# Mutating a minibinder against a Rap1a immunity protein domain

The target is a Rap1a immunity protein domain-containing protein from Alphaproteobacteria.

Target sequence: MRKAFYLLSITIVMCLNFEKANSDQWYKGGSAPFTVRDYAVACSKKSGIWINFCLAYIQGVRDYARDLNDAGYTQLFLTGRGQLFCLPKNIPLAELRNVFLLWANENPKSWNLVGASGIASAFAETWPCKLGK

Starting binder sequence: MTAKQLKYGLAFYEMDKVYAKYFDRYVKNGEEITEEEYKEAIKAIKAIFKKYLGKEFEEYDEENS

Predicted structure:
């Protein structure tokens, strides 16, 4: 169903500033989605709970991209087709966390973006996919 | 587009709700999380991964978390 695909893609991208999409209804239980700044706060902490909040988001983004890639499903993230990013096999979640933190520090203009979109952007910049992927 | 893609969206939504429960207290007010709150939050994250994604959350627990 195109709505399911649209909703998941929109969740990563459009949660930034879209209030009227069908996906708005399922997250209205709280405030606006947490941002890159909010995720970076958790990811910068050393203590167990904050790092686990961070790693939950990191694992979620990693697993989403892996499931789409394994199914051969092409995700339109913003404009084109192809995978969101192409992670090395067996890369530790801790390394993914470090990449996101470095990206967030270098991209203050992106701090208000939806956090999951920022994680995906950091991975896409660090591990772009080859042509057609 | 698929049920799995929808479930990822729901999982992120639910994770934001778990995070929101503690964020303002600890970021804005400087309050420390209690051990009971820590266990509750981890349990919630694990439940989200199992319920929506059918996956195990890879909890970081090597130090004193």
């Amino acid at each position: 169903m195109r709505k399911a695909f649209y909703l998941l893609s929109i969740t990563i991208v459009m949660c930034l500033n879209f209030e009227k999409a069908n996906s708005d209804q399922w997250y209205k239980g709280g405030s606006a989605p947490f941002t890159v700044r909010d995720y970076a706060v958790a990811c910068s902490k050393k203590s167990g709970i904050w790092i686990n909040f961070c790693l939950a988001y990191i694992q979620g983004v990693r697993d989403y991209a892996r499931d789409l890639n394994d199914a051969g499903y092409t995700q339109l993230f913003l404009t084109g087709r192809g995978q969101l990013f192409c992670l090395p096999k067996n890369i530790p979640l801790a390394e993914l966390r470090n990449v996101f933190l470095l990206w967030a520090n270098e991209n203050p203009k992106s701090w208000n973006l939806v956090g999951a979109s920022g994680i995906a952007s950091a991975f896409a910049e660090t591990w772009p996919c080859k042509l057609g992927k | 587009m698929t049920a799995k893609q929808l479930k990822y969206g729901l999982a992120f939504y639910e994770m934001d709700k778990v995070y929101a429960k503690y964020f303002d207290r600890y970021v804005k007010n400087g309050e420390e999380i209690t051990e009971e709150e820590y266990k509750e939050a981890i349990k919630a994250i694990k439940a989200i991964f199992k319920k929506y994604l059918g996956k195990e959350f890879e909890e970081y627990d090597e130090e004193n978390s």

All structures and outcomes here are computed predictions, and none has been tested by experiment.

## Y to R at position 8, M to Q at position 15, V to A at position 18, F to L at position 57

In the starting design, our first reference, binder Y8 packs against target D63, Y64 and D67 and hydrogen-bonds to both aspartates. Binder M15 touches target A56 and Y57, V18 touches target F53, and F57 touches target N52, L55 and A56.

According to the model, these mutations likely diminish binding greatly, and no reliable pose emerges. Each removes hydrophobic surface, a plausible cause, but their effects cannot be separated.

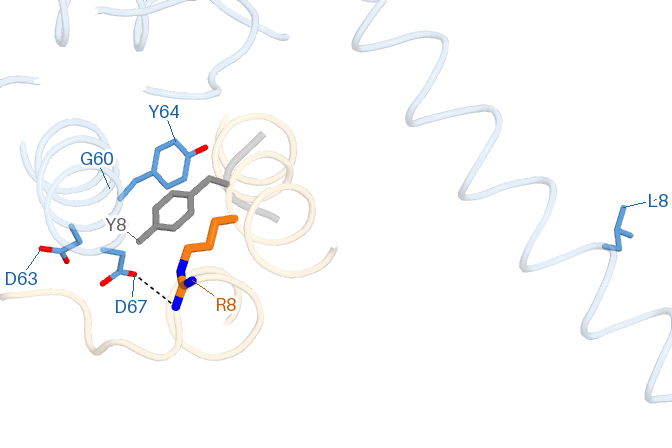
Y to R at position 8, with the old side chain gray, the new one orange, and target residues including D63, Y64 and D67 blue. These views use one predicted model apiece and draw its polar contacts as dashes; some don't hold up in repeat predictions, and the text doesn't count them.

## Y to T at position 19, A to P at position 20, Y to V at position 26, F to M at position 49

Binder Y19 lies against a largely aromatic target patch that includes F34, W50, F53 and Y57. Binder A20 touches target F34, Y26 touches target W50, and F49 touches target A56 and Q59.

This variant is predicted to bind far worse and cannot be placed with confidence. Proline, which lacks the backbone NH a helix needs, is one suspect, although three aromatic rings also disappear.

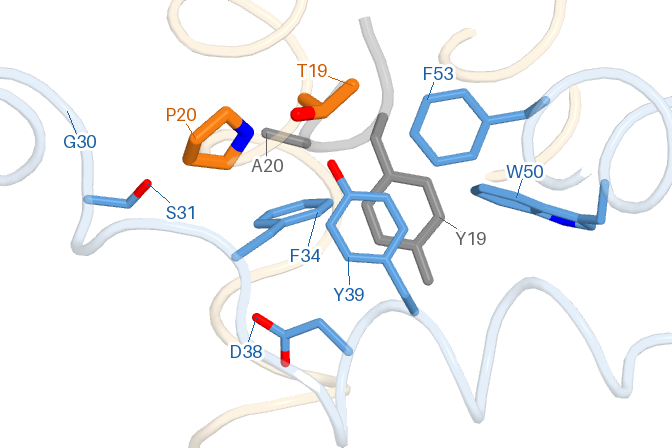
Y to T at position 19 and A to P at position 20, near target F34, W50 and F53.

## F to P at position 23

Binder F23, in the first helix, packs against target F34, D38 and V41.

Predicted binding after this mutation deteriorates sharply, leaving no dependable pose. Distortion of the helix probably matters more than loss of the ring.

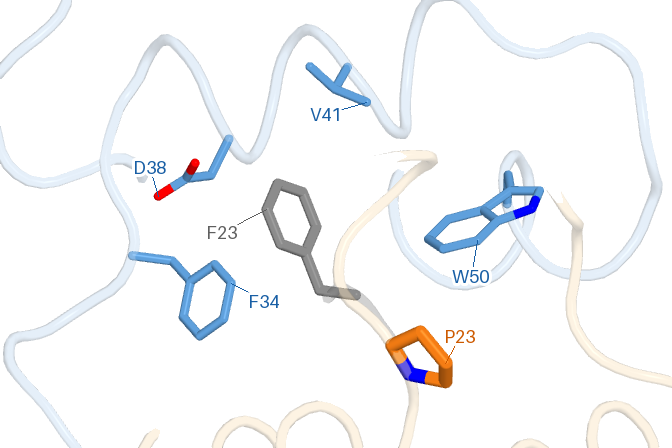
F to P at position 23, laid onto the earlier pose beside target F34, D38, V41 and W50.

## F to V at position 57

Binder F57 extends from the loop after the second helix to target N52, L55 and A56.

With valine in place, the binder underperforms the reference in the prediction. V57 only grazes target A56 and Q59, the pose shifts, and binder Y60 loses its backbone hydrogen bond to target N52. Valine seems too short to anchor this loop.

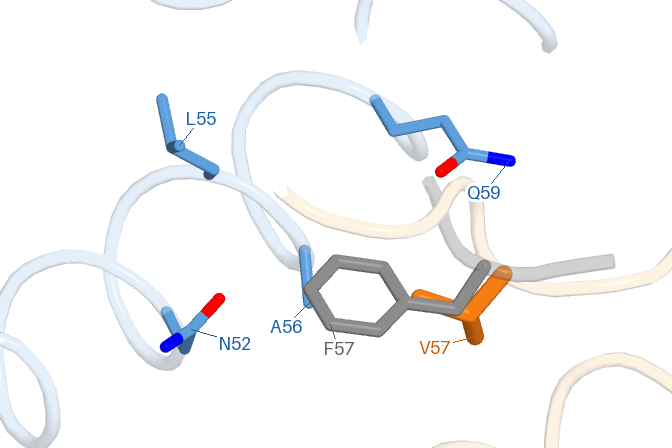
F to V at position 57, near target N52, L55, A56 and Q59.

## Y to A at position 19, A to E at position 20, F to V at position 23, S to Q at position 65

Binder Y19, A20 and F23 all touch target F34, and Y19 also hydrogen-bonds to the backbone of target D38. Binder S65 has no stable contact.

The model indicates that these mutations likely enhance binding, and this design becomes the reference. In a shifted pose, A19 meets target F53, E20 meets target S31 and F34, V23 meets target W26 and W50, and Q65 brushes target A94. Binder Y13 and K17 now reach target A32. Smaller side chains may let the helix settle among the target's rings, though no single mutation can take the credit.

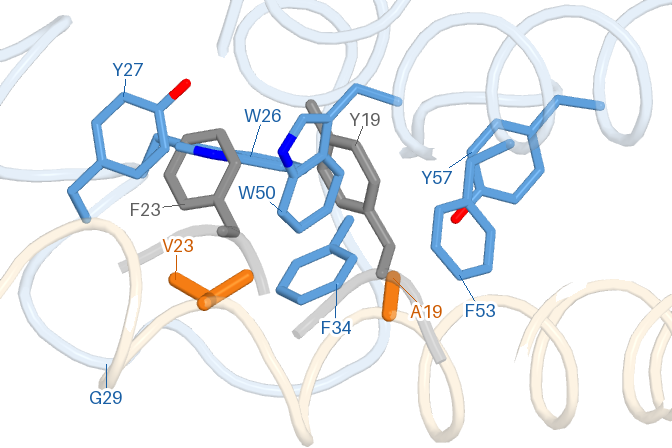
Y to A at position 19 and F to V at position 23, among target W26, F34, W50 and F53.

## E to T at position 59

Binder E59, a loop residue, makes only glancing contact with target N52.

The threonine variant is expected to bind about as well as the reference, which stays unchanged. T59 merely skims target N52 and L55, so this side chain appears to contribute little.

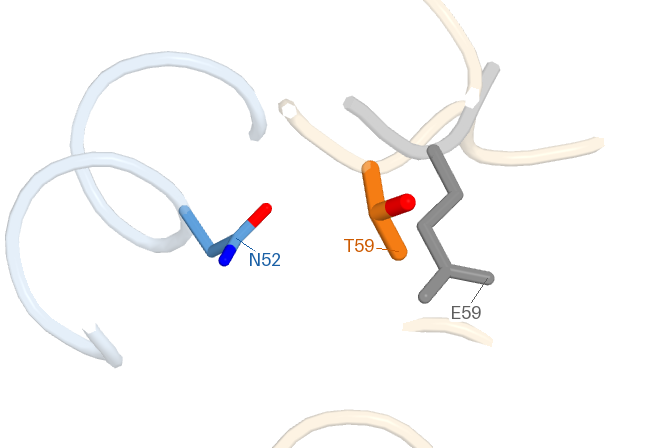
E to T at position 59, beside target N52.

## D to G at position 16, V to I at position 18, I to V at position 45, Y to F at position 60

Binder D16 hydrogen-bonds to target Y39, Y57 and the backbone of F34. Binder V18 and I45 pack on target F53, and Y60 on target I51 and L55.

Modelled binding after these mutations falls steeply, with no trustworthy pose. Three are conservative, so suspicion falls on glycine, which removes the aspartate's hydrogen bonds and tends to loosen helices. This design does not isolate it.

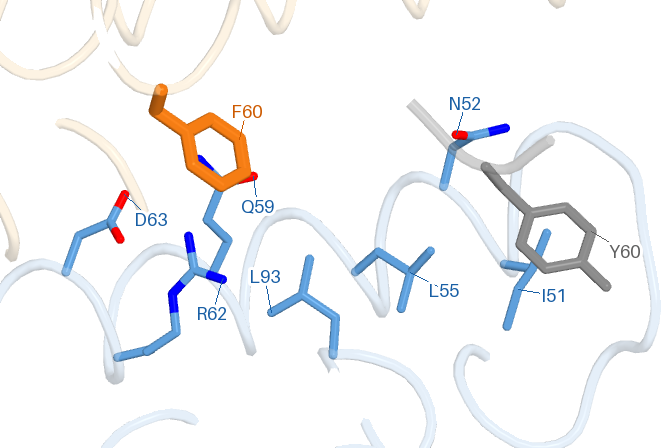
Y to F at position 60, laid onto the earlier pose near target I51, N52 and L55.

## Y to F at position 22

Binder Y22 rests against target W50.

With phenylalanine in place, the binder matches the reference in predicted binding, and the mutation is not kept. F22 packs on target W50 and F53. The hydroxyl appears dispensable.

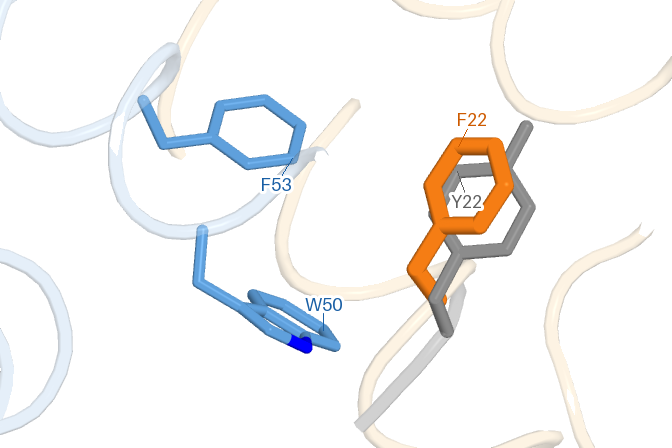
Y to F at position 22, beside target W50 and F53.

## F to Y at position 12, K to N at position 55, E to Y at position 58, E to R at position 59

Binder F12 sits among target Y57, G60, V61, L78 and A116. Binder K55 and E58 form salt bridges with target D67 and R62, respectively, while E59 grazes target N52.

By the model's account, these mutations likely weaken binding severely, and the pose is uncertain. A hydroxyl may fit poorly in the hydrophobic site around position 12, but the removal of both salt bridging side chains could also be responsible.

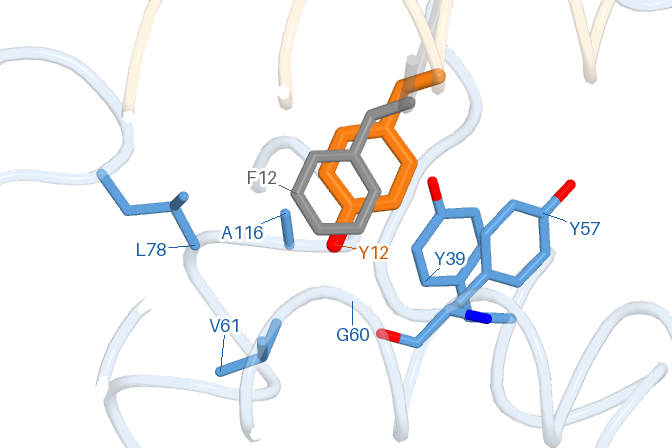
F to Y at position 12, laid onto the earlier pose among target Y57, G60, V61, L78 and A116.

## M to L at position 15

Binder M15 packs from the first helix onto target A56 and Y57.

The leucine variant is predicted to bind better and becomes the reference. L15 keeps the same partners. Elsewhere, binder Q5 and Y60 gain hydrogen bonds to the backbone of target F77 and K46, respectively. Leucine is less flexible than methionine and may seat the helix more firmly.

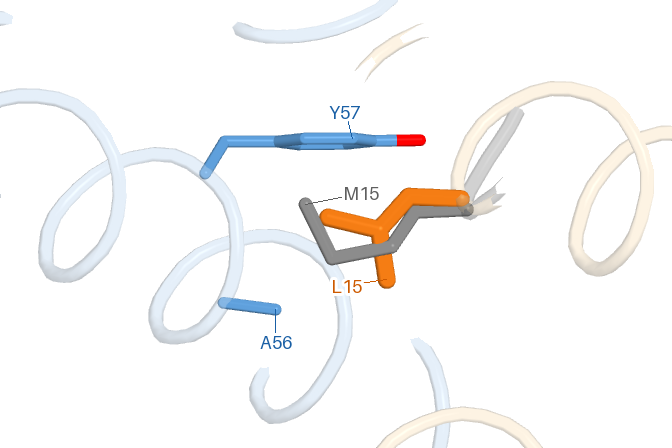
M to L at position 15, against target A56 and Y57.

## V to L at position 18, F to L at position 49, F to Y at position 57, E to K at position 58

Binder V18 touches target F53, F49 touches target A56 and Q59, and F57 touches target N52, L55 and A56. Binder E58 contacts target Q59 and L93 and pairs with target R62.

Computed binding after these mutations remains comparable, so the reference stands. L18 keeps target F53, L49 keeps target A56, and the new tyrosine adds hydrogen bonds to target N52. K58 has no lasting contact. Either gains offset losses, or the salt bridge to target R62 matters little.

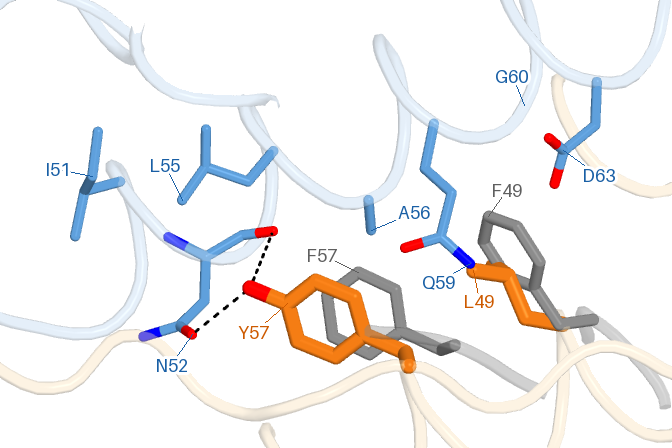
F to Y at position 57 and F to L at position 49, near target N52, L55, A56 and Q59.

## A to L at position 19, E to F at position 20, I to F at position 45, F to Y at position 57

Binder A19 and I45 pack on target F53, E20 on target S31 and F34, and F57 on target N52, L55 and A56.

With these mutations in place, the binder falls far below the reference in the prediction. L19 spreads across target W26, F34, W50 and F53, F20 meets target G30 and F34, and F45 adds target I49 and N52. The tyrosine again hydrogen-bonds to target N52. However, binder Y8 loses its bond to the backbone of target D63, and F12 loses target A116. The added bulk may displace the first helix.

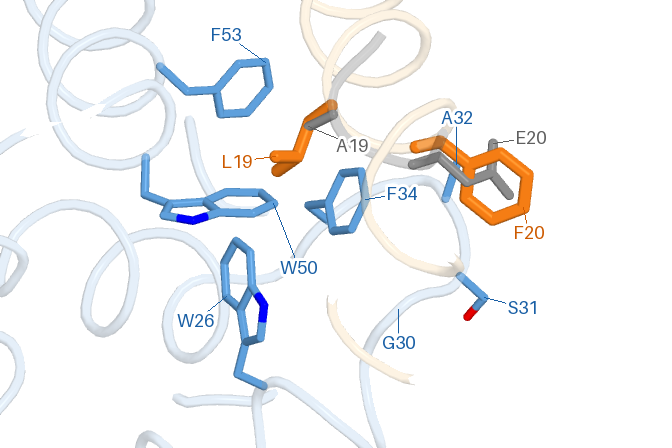
A to L at position 19 and E to F at position 20, near target W26, F34, W50 and F53.

## Q to R at position 5, Y to P at position 8, A to S at position 19, V to F at position 23

Binder Q5 and Y8 both touch target Y64, and they hydrogen-bond to target F77 and to target D63 and D67, respectively. Binder A19 touches target F53, and V23 touches target W26.

The model suggests that these mutations likely diminish binding, and none is kept. S19 hydrogen-bonds to target Y57, and F23 reaches target F34, D38, V41 and W50. But R5 has no stable partner, P8 retains only target Y64, and binder K4 loses its salt bridge to target D67. Losses at the start of the helix probably outweigh the gains.

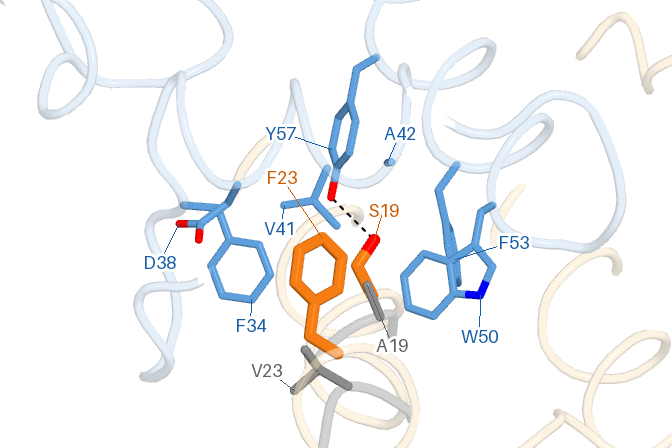
V to F at position 23 and A to S at position 19, near target F34, W50, F53 and Y57.

## D to S at position 16

Binder D16 packs on target A32 and F34 and hydrogen-bonds to target Y39, Y57 and the F34 backbone.

The serine variant is expected to bind worse than the reference. S16 still touches target F34 but hydrogen-bonds only to target Y57. A short hydroxyl side chain apparently cannot replace a carboxylate that bridges several donors.

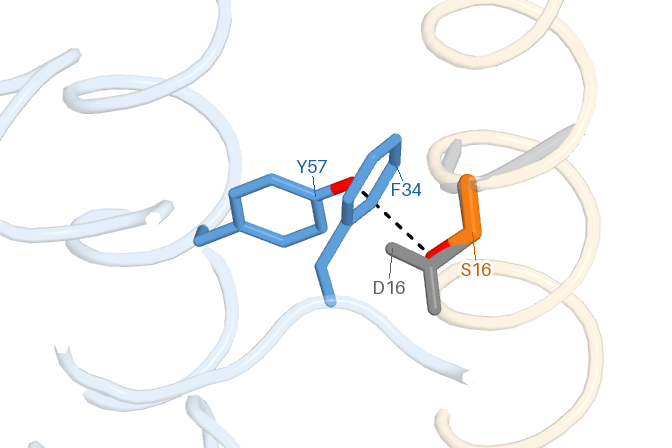
D to S at position 16, with the old binder laid onto the new pose beside target F34 and Y57.

## A to P at position 19, E to A at position 20, Y to Q at position 26, Q to S at position 65

Binder A19 packs on target F53, and E20 on target S31 and F34. Binder Y26 brushes target W50, and Q65 brushes target L55 and A94.

Predicted binding after these mutations deteriorates greatly. P19 touches target F34, W50 and F53, and Q26 hydrogen-bonds to target W50, while A20 scarcely reaches target F34 and S65 has no steady partner. Proline may strain the helix, as binder Q5, F12 and Y13 all lose contacts, but it is not tested alone here.

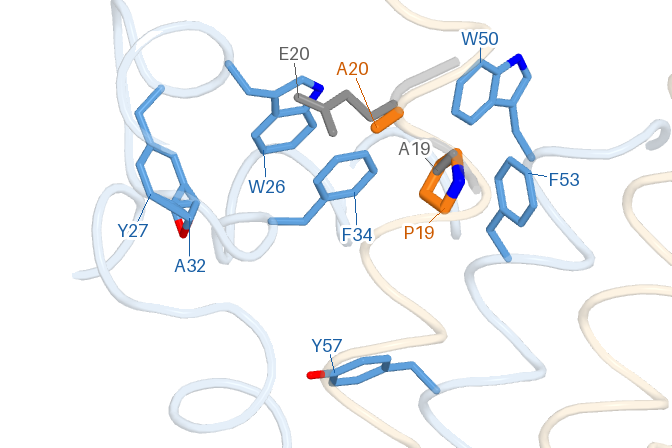
A to P at position 19 and E to A at position 20, near target F34, W50 and F53.

## Y to W at position 8, V to Q at position 23, E to D at position 58, E to W at position 62

Binder Y8 packs on target G60, D63 and Y64 and hydrogen-bonds to target D63 and D67. Binder V23 touches target W26, E58 pairs with target R62, and E62 has no stable contact.

With these mutations in place, the modelled binder underperforms the reference by a wide margin. W8 keeps the packing but neither hydrogen bond, Q23 moves to target F34 and W50, and D58 loses the salt bridge. W62 gains target S47, G48 and I51. Since an earlier design tolerates losing that bridge, positions 8 and 23 are likelier causes.

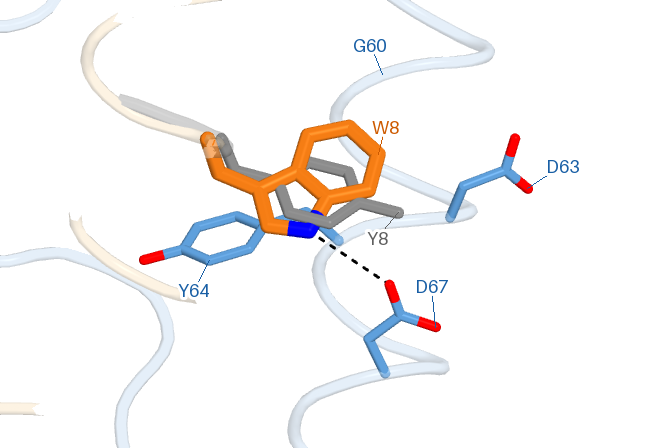
Y to W at position 8, with the old binder laid onto the new pose beside target G60, D63, Y64 and D67.

## The resulting design

The best design overall carries Y to A at position 19, A to E at position 20, F to V at position 23, S to Q at position 65 and M to L at position 15. It is predicted to bind better than the starting design, with a confidently modelled interface.

Final binder sequence: MTAKQLKYGLAFYELDKVAEKYVDRYVKNGEEITEEEYKEAIKAIKAIFKKYLGKEFEEYDEENQ

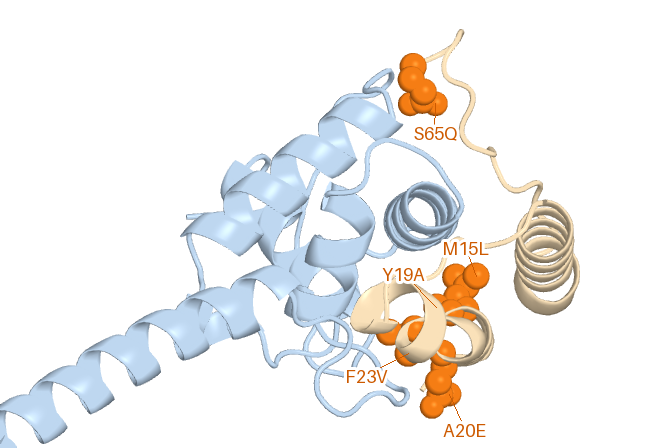
The final complex, with the target pale blue, the binder pale orange, and side chains that differ from the start as orange spheres.

## What the target wants from a binder

The predictions favor an unbroken first helix with leucine at position 15 against target A56 and Y57, and aspartate at position 16 bonding to target F34, Y39 and Y57. In the binder's loop, they favor an aromatic ring at position 57, over target N52, L55 and A56. Single mutations support all three choices.

Grouped mutations give weaker support for tyrosine at binder position 8, beside target D63 and D67, and phenylalanine at position 12, in the hydrophobic site around target V61. They also favor small side chains at positions 19 and 23, facing the target's aromatic patch. Binder positions 22 and 59 tolerate the substitutions tried.

The predictions argue against proline in the first helix, shorter side chains at positions 16 and 57, and added bulk around position 19. A design can gain local contacts and still lose predicted affinity.